# Side-chain substitutions in a nanobody against a DUF2853 family protein

The surface covered by this nanobody was a mostly helical face of a DUF2853 family protein from Bacteroidota. On one side, an exposed proline, tyrosine and leucine lay against the binder's CDR1, CDR2 and framework. On the other, a hydrophobic patch bordered by lysines and an arginine received CDR3. Nothing here was measured: the structures and effects on binding came from a structure prediction model and are, presumably, reasonable guesses.

Target sequence: MSKFDEKMSKYESDLKGLGKSAIDATLLKNIAKGLGPSIYLRDASMVSCSDNSELDRVRNNFAVKKLGVPLGDELDAAIKAVCEEYTSRNKLRVVFYYMLAQKLGKSV

Starting nanobody: QLQLVETGGGLVKPGGSLRLSCVVSGFTYNDYIMAWVRQAPGKELEWVSSISPRGRSIYYEDSVKGRFTISTDNAKNTLYLQMSSLKPEDTAVYYCAREGGEEDSDMEWHWGQGTQVTVSS

Structure prediction before any mutation:
Amino acid sequence: MSKFDEKMSKYESDLKGLGKSAIDATLLKNIAKGLGPSIYLRDASMVSCSDNSELDRVRNNFAVKKLGVPLGDELDAAIKAVCEEYTSRNKLRVVFYYMLAQKLGKSV
Amino acid sequence: QLQLVETGGGLVKPGGSLRLSCVVSGFTYNDYIMAWVRQAPGKELEWVSSISPRGRSIYYEDSVKGRFTISTDNAKNTLYLQMSSLKPEDTAVYYCAREGGEEDSDMEWHWGQGTQVTVSS
Repeated sequence: MSKFDEKMSKYESDLKGLGKSAIDATLLKNIAKGLGPSIYLRDASMVSCSDNSELDRVRNNFAVKKLGVPLGDELDAAIKAVCEEYTSRNKLRVVFYYMLAQKLGKSV
Repeated sequence: QLQLVETGGGLVKPGGSLRLSCVVSGFTYNDYIMAWVRQAPGKELEWVSSISPRGRSIYYEDSVKGRFTISTDNAKNTLYLQMSSLKPEDTAVYYCAREGGEEDSDMEWHWGQGTQVTVSS
């Protein structure tokens, strides 16, 4: 099993553990591929909801630049909701981005 | 204006060594994640190694762990891949990659042109 396949299995396991029943495997895989080499780095592969610079990256470099959504209350509420729903201490960036894209009705 | 230029490839016998270099030039060189990716003939791109800024986190694909060493010299804007105990299955075009900057999506990686490594007896 490749390192990529191991990561994909972990992402699906996290989503199932969060009660997500209909996992969009294509969306999940596209996010993982788009983040590329960073998914294998401990710090870069995770999102800290207590770190403003991390949330700025999610807001600006994913939601705005990739998903094409505007900055504002709707985006901030969606990010806050993902932070609350993703209860794991180690929030994987691929899973976080997947959940956010789903909340915003966007694909990658 | 951002350019990544890989050098150091070549033909080497199994068990041999090579050092790949990637010189990054442009106005926006900062603390970024850097990576080496390879593509063997007829195969998909394969993640080889990555390094976070200042070397704080380093990852290797299992097939190269213990044989390849990634490093940076930030004063020279250069990424290195020291390859040793080379095997025929390491034959590929090797690409240097940098994550997108603050004005980019973090899913927009910047790639070099690649350098050929051929390991053949």

Residues are numbered sequentially along each chain, without an antibody numbering scheme. In the starting complex, binder M107 lay among target I31, L35 and F62, binder D106 paired with target R57, and binder W47 and W109 both rested on target P37. Each mutant was made from the current lead, the best design up to that point, and compared with it.

Mutant 1. Y59L, in CDR2, ranked lower than the starting design. The tyrosine had rested against target Y40, and the leucine touched both Y40 and L41, while CDR3 lost some packing on target R57 and Y97. A branched aliphatic side chain may have been a poor replacement for a flat ring beside Y40.

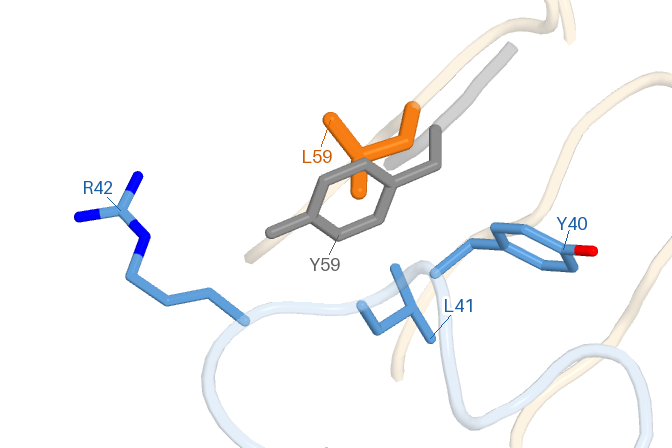
Y59L beside target Y40, L41 and R42, with the old side chain gray, the new one orange and target residues blue. Dashes in these pictures mark polar contacts in a single prediction; the text goes by what most predictions agree on, which may be fewer bonds.

Mutant 2. S57D, also in CDR2, strengthened the modelled interaction and became the current lead. The serine had only grazed target L41 and R42, whereas the aspartate packed against L41 and hydrogen-bonded to the R42 backbone. A short carboxylate is a good hydrogen-bond acceptor, and its charge probably suited the nearby arginine.

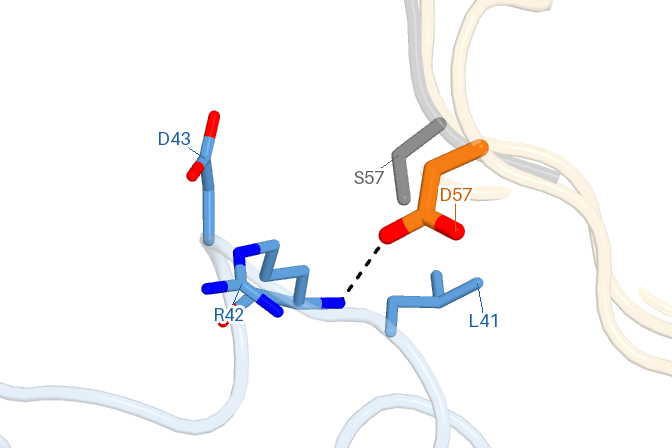
S57D beside target L41, R42 and D43.

Mutant 3. D106L, in CDR3, ranked far lower. The aspartate had made a salt bridge with target R57, a hydrogen bond to Y97 and a backbone hydrogen bond with N61. The mutant could not be placed reliably on the target, plausibly because leucine offers neither charge nor a polar side chain.

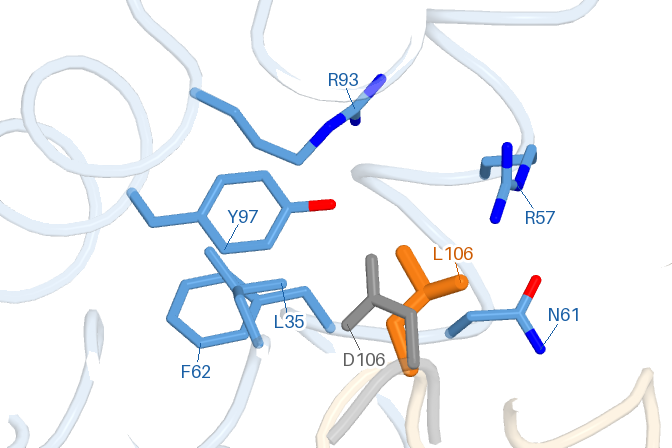
D106L among target residues including R57, N61 and Y97.

Mutant 4. D57W was predicted to destabilize the complex greatly. The tryptophan lay against target R42 and D43, but gave up the aspartate's packing on L41 and its bond to the R42 backbone. Extra bulk apparently could not replace that specific fit to the target's loop.

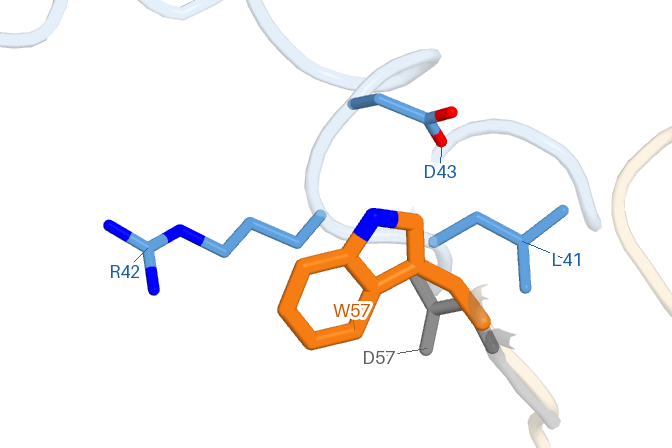
D57W next to target L41, R42 and D43.

Mutant 5. With S105F in CDR3, the nanobody was expected to be a much weaker binder. The serine had sat against target K65 and K66, and the mutant yielded no trustworthy arrangement of the two proteins. There may have been too little room for a ring beside those lysines.

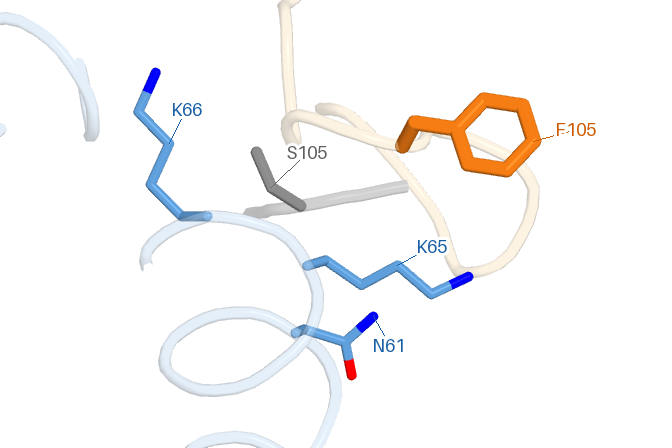
S105F overlaid on the earlier design's pose, near target N61, K65 and K66.

Mutant 6. Combining I33M in CDR1, I58F in CDR2 and S105V in CDR3 made the modelled interaction far weaker. Binder I33 had contacted target S38 and L41, binder I58 had brushed L41, and binder S105 had met the two lysines. The mutant's placement was uncertain, and no single substitution could be blamed.

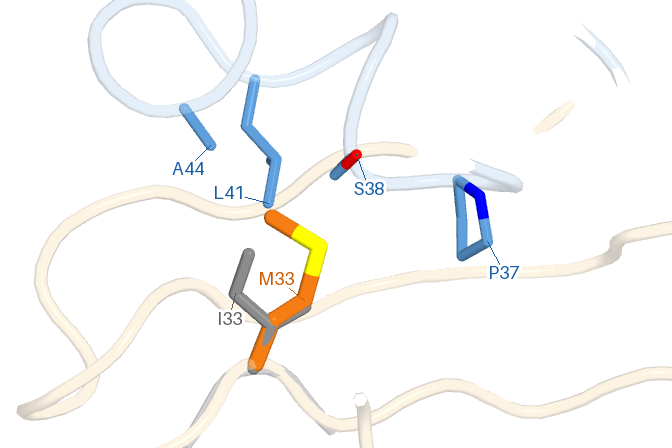
I33M overlaid on the earlier design's pose, near target P37, S38, L41 and A44.

Mutant 7. D31K in CDR1, I58T in CDR2 and D104E in CDR3 together ranked higher, and all three were carried forward. Neither K31 nor T58 touched the target consistently, and E104 kept the backbone hydrogen bond to target N61. Packing shifted elsewhere, with binder W47 reaching target K3 and Y40, but the contacts neither explained the gain clearly nor singled out a substitution.

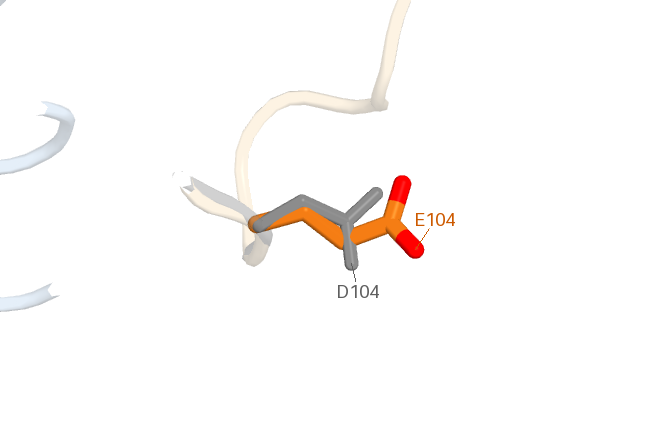
D104E, with no target residue close enough to be drawn.

Mutant 8. E99Q, in CDR3, was predicted to stabilize the complex and joined the current lead. The glutamate had made no lasting contact, and the glutamine only skimmed target L35, S38 and R57. Binder S50 gained a hydrogen bond to the backbone of target P37, and binder D57 regained its packing on target L41, so the benefit may have been indirect.

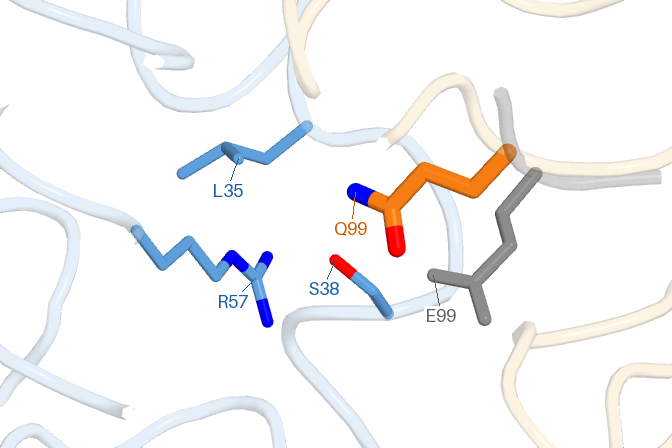
E99Q near target L35, S38 and R57.

Mutant 9. D106W weakened the modelled interaction sharply. The tryptophan lay against target R57, N61 and R93, but the salt bridge to R57 and hydrogen bond to Y97 were gone. As with leucine, hydrophobic surface seemed a poor exchange for a carboxylate.

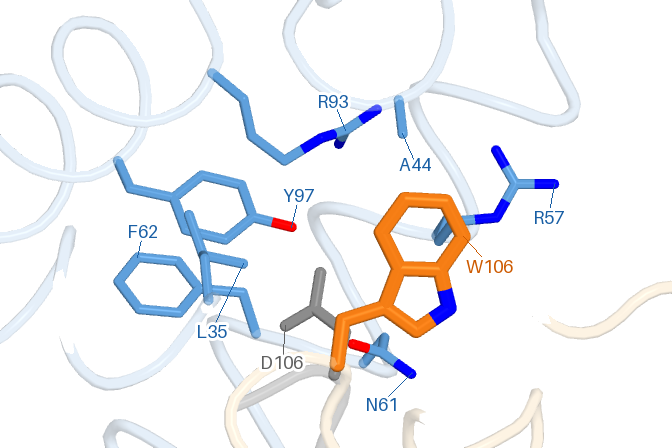
D106W among target residues including R57, N61, R93 and Y97.

Mutant 10. S105T left the ranking essentially unchanged, so serine stayed. Threonine preserved the hydrogen bond to the backbone of target N61 and the contact with K65, though not that with K66. Another small hydroxyl-bearing residue could apparently do the same job.

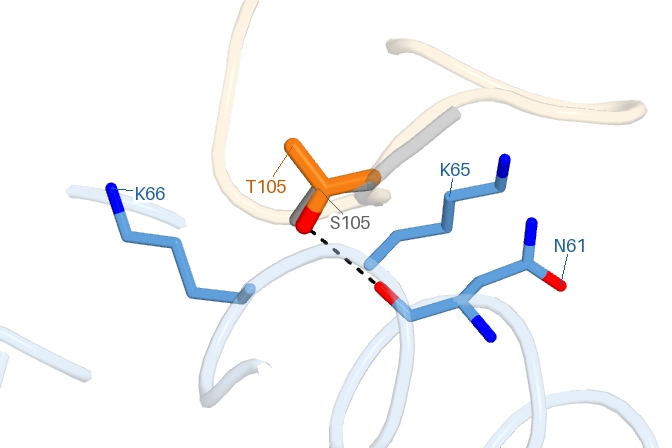
S105T beside target N61, K65 and K66.

Mutant 11. W109V, in CDR3, ranked far below the current lead. The tryptophan had spread across target L35, G36 and P37 and hydrogen-bonded to the G34 backbone. Valine reached only P37, and was presumably too small to cover the backbone that glycines leave exposed.

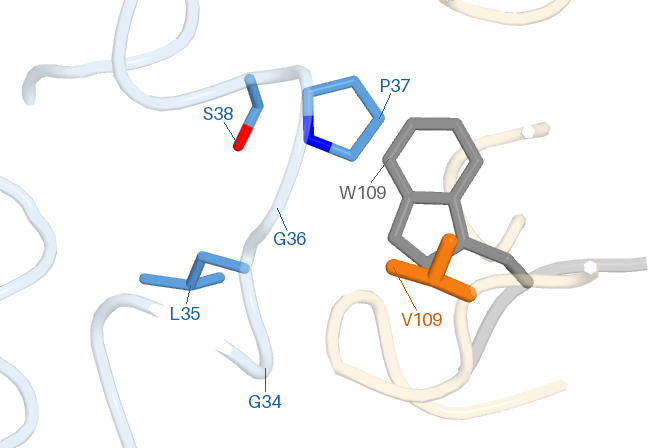
W109V against target G34 through S38.

Mutant 12. W109N was also expected to be a far weaker binder. Asparagine kept the hydrogen bond to target G34 but lost the packing on L35, G36 and P37. This suggested that the bond alone was insufficient and that the broad indole ring mattered.

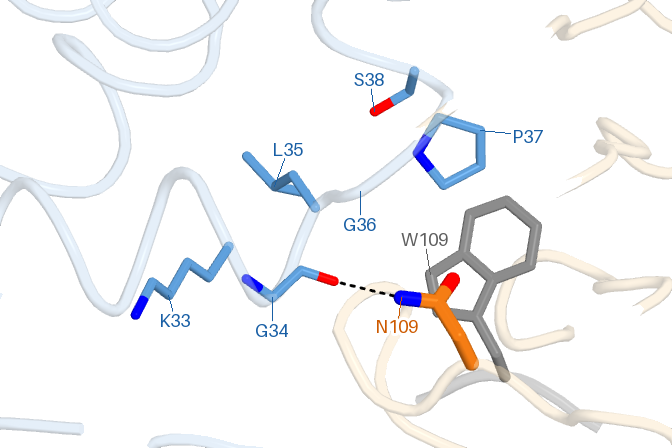
W109N against target K33 through S38.

Mutant 13. S105D ranked lower. The aspartate still touched target K65 and K66, but the bond to the N61 backbone disappeared, as did the salt bridge from binder E108 to target K66. Although an acid looks attractive beside lysines, the hydroxyl's ability to donate a hydrogen bond may have counted for more.

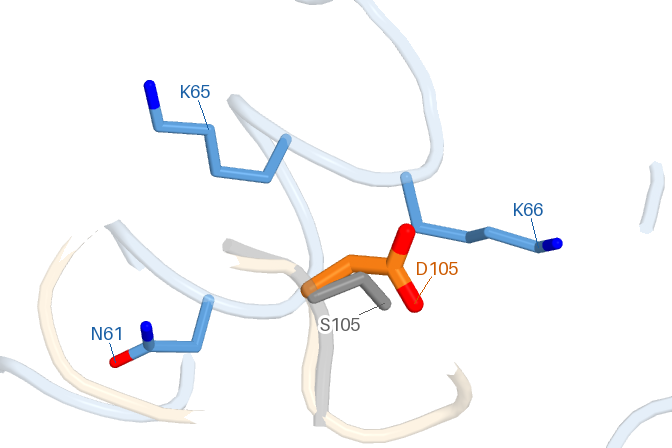
S105D beside target N61, K65 and K66.

Mutant 14. D57R was predicted to destabilize the complex. The packing on target L41 and the bond to the R42 backbone were lost, and the new positive charge sat close to R42. Repulsion between the arginines probably added to the cost.

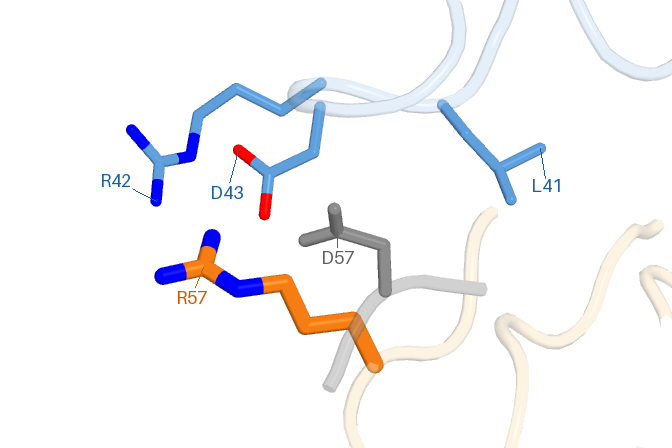
D57R near target L41, R42 and D43.

Mutant 15. D57W, repeated in the newer lead, again weakened the modelled interaction, though less severely than in mutant 4. This time the tryptophan found no consistent partner to replace target L41 and R42. Its contacts differed between the two backgrounds, but both favored aspartate.

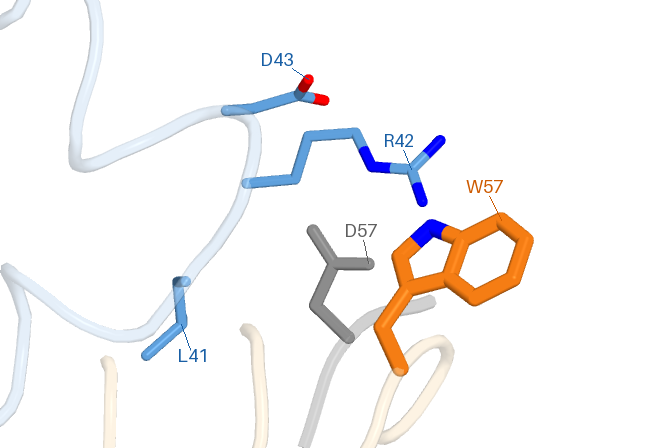
D57W near target L41, R42 and D43.

Mutant 16. Y59F ranked about level with the current lead and was not kept. Phenylalanine retained the contacts with target P37 and Y40 and added one with K3. Taken with Y59L, this implied that the ring mattered more than its hydroxyl.

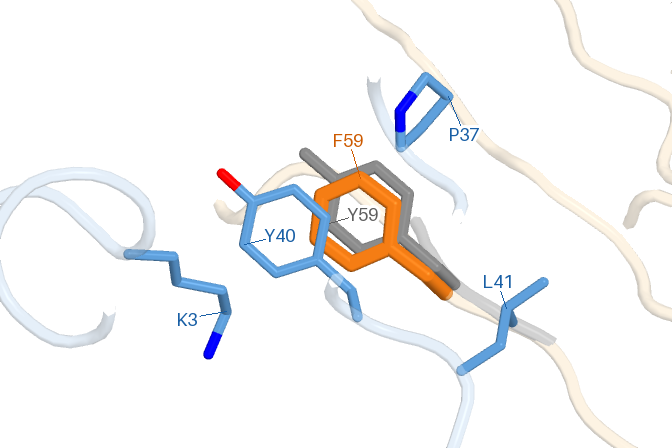
Y59F beside target K3, P37, Y40 and L41.

Mutant 17. After S105R, the modelled interaction became much weaker. The arginine kept only the contact with target K65, and the hydrogen bonds to target N61 from binder positions 102, 104 and 105 all vanished. A long cation beside two lysines may have displaced the loop.

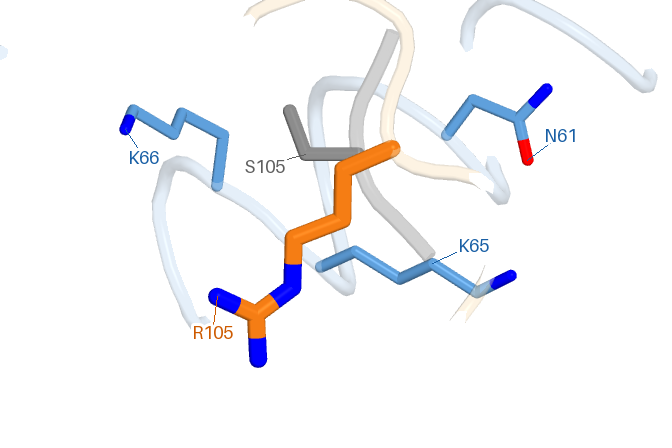
S105R beside target N61, K65 and K66.

Mutant 18. S50R and S52G in CDR2, with D106N in CDR3, ranked far lower. Binder S50 had bonded to the backbone of target P37, binder S52 had lightly touched target L41, and binder D106 had paired with target R57. No dependable complex emerged. Crowding at position 50, a looser CDR2 or the lost charge could each have contributed.

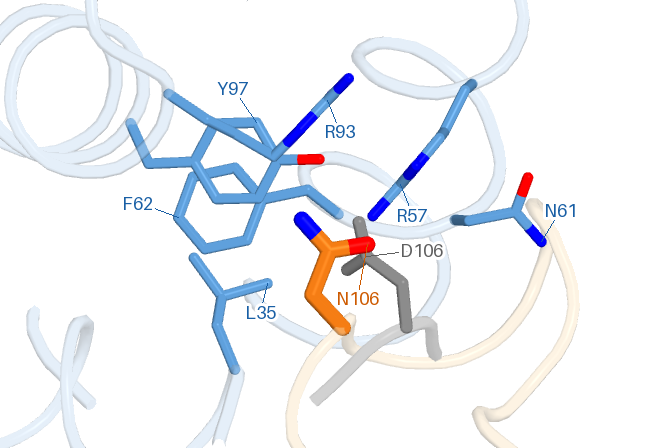
D106N overlaid on the earlier design's pose, near target R57, N61 and Y97.

The best design overall was mutant 8, which carried D31K, S57D, I58T, E99Q and D104E. It ranked far higher than the start, and its interface was predicted with confidence.

Final nanobody: QLQLVETGGGLVKPGGSLRLSCVVSGFTYNKYIMAWVRQAPGKELEWVSSISPRGRDTYYEDSVKGRFTISTDNAKNTLYLQMSSLKPEDTAVYYCARQGGEEESDMEWHWGQGTQVTVSS

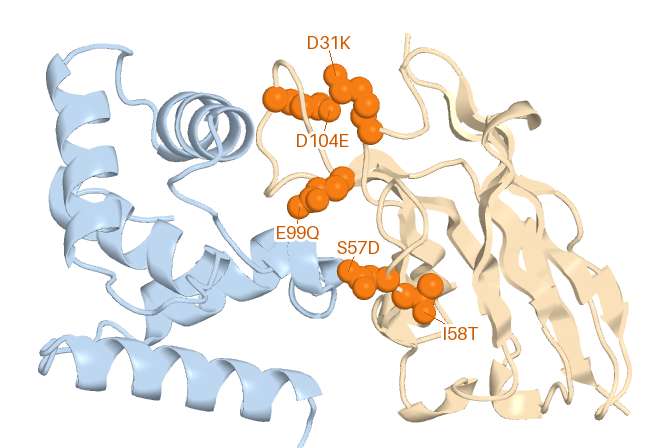
The whole final complex, with the target pale blue, the binder pale orange and side chains that differ from the start as orange spheres.

Against this target, the predictions favored a CDR3 with aspartate at 106 to meet target R57 and Y97, tryptophan at 109 to cover target G34 through P37, and serine or threonine at 105 to bond with the backbone of target N61. Binder M107 occupied the hydrophobic patch but was never varied. In CDR2, they favored aspartate at 57, facing target L41 and R42, and an aromatic ring at 59, facing target P37 and Y40. Glutamine was preferred to glutamate at binder position 99, for less clear reasons. The predictions argued against hydrophobic replacements at 106, small side chains at 109, bulky or charged ones at 105, tryptophan or arginine at 57, and leucine at 59.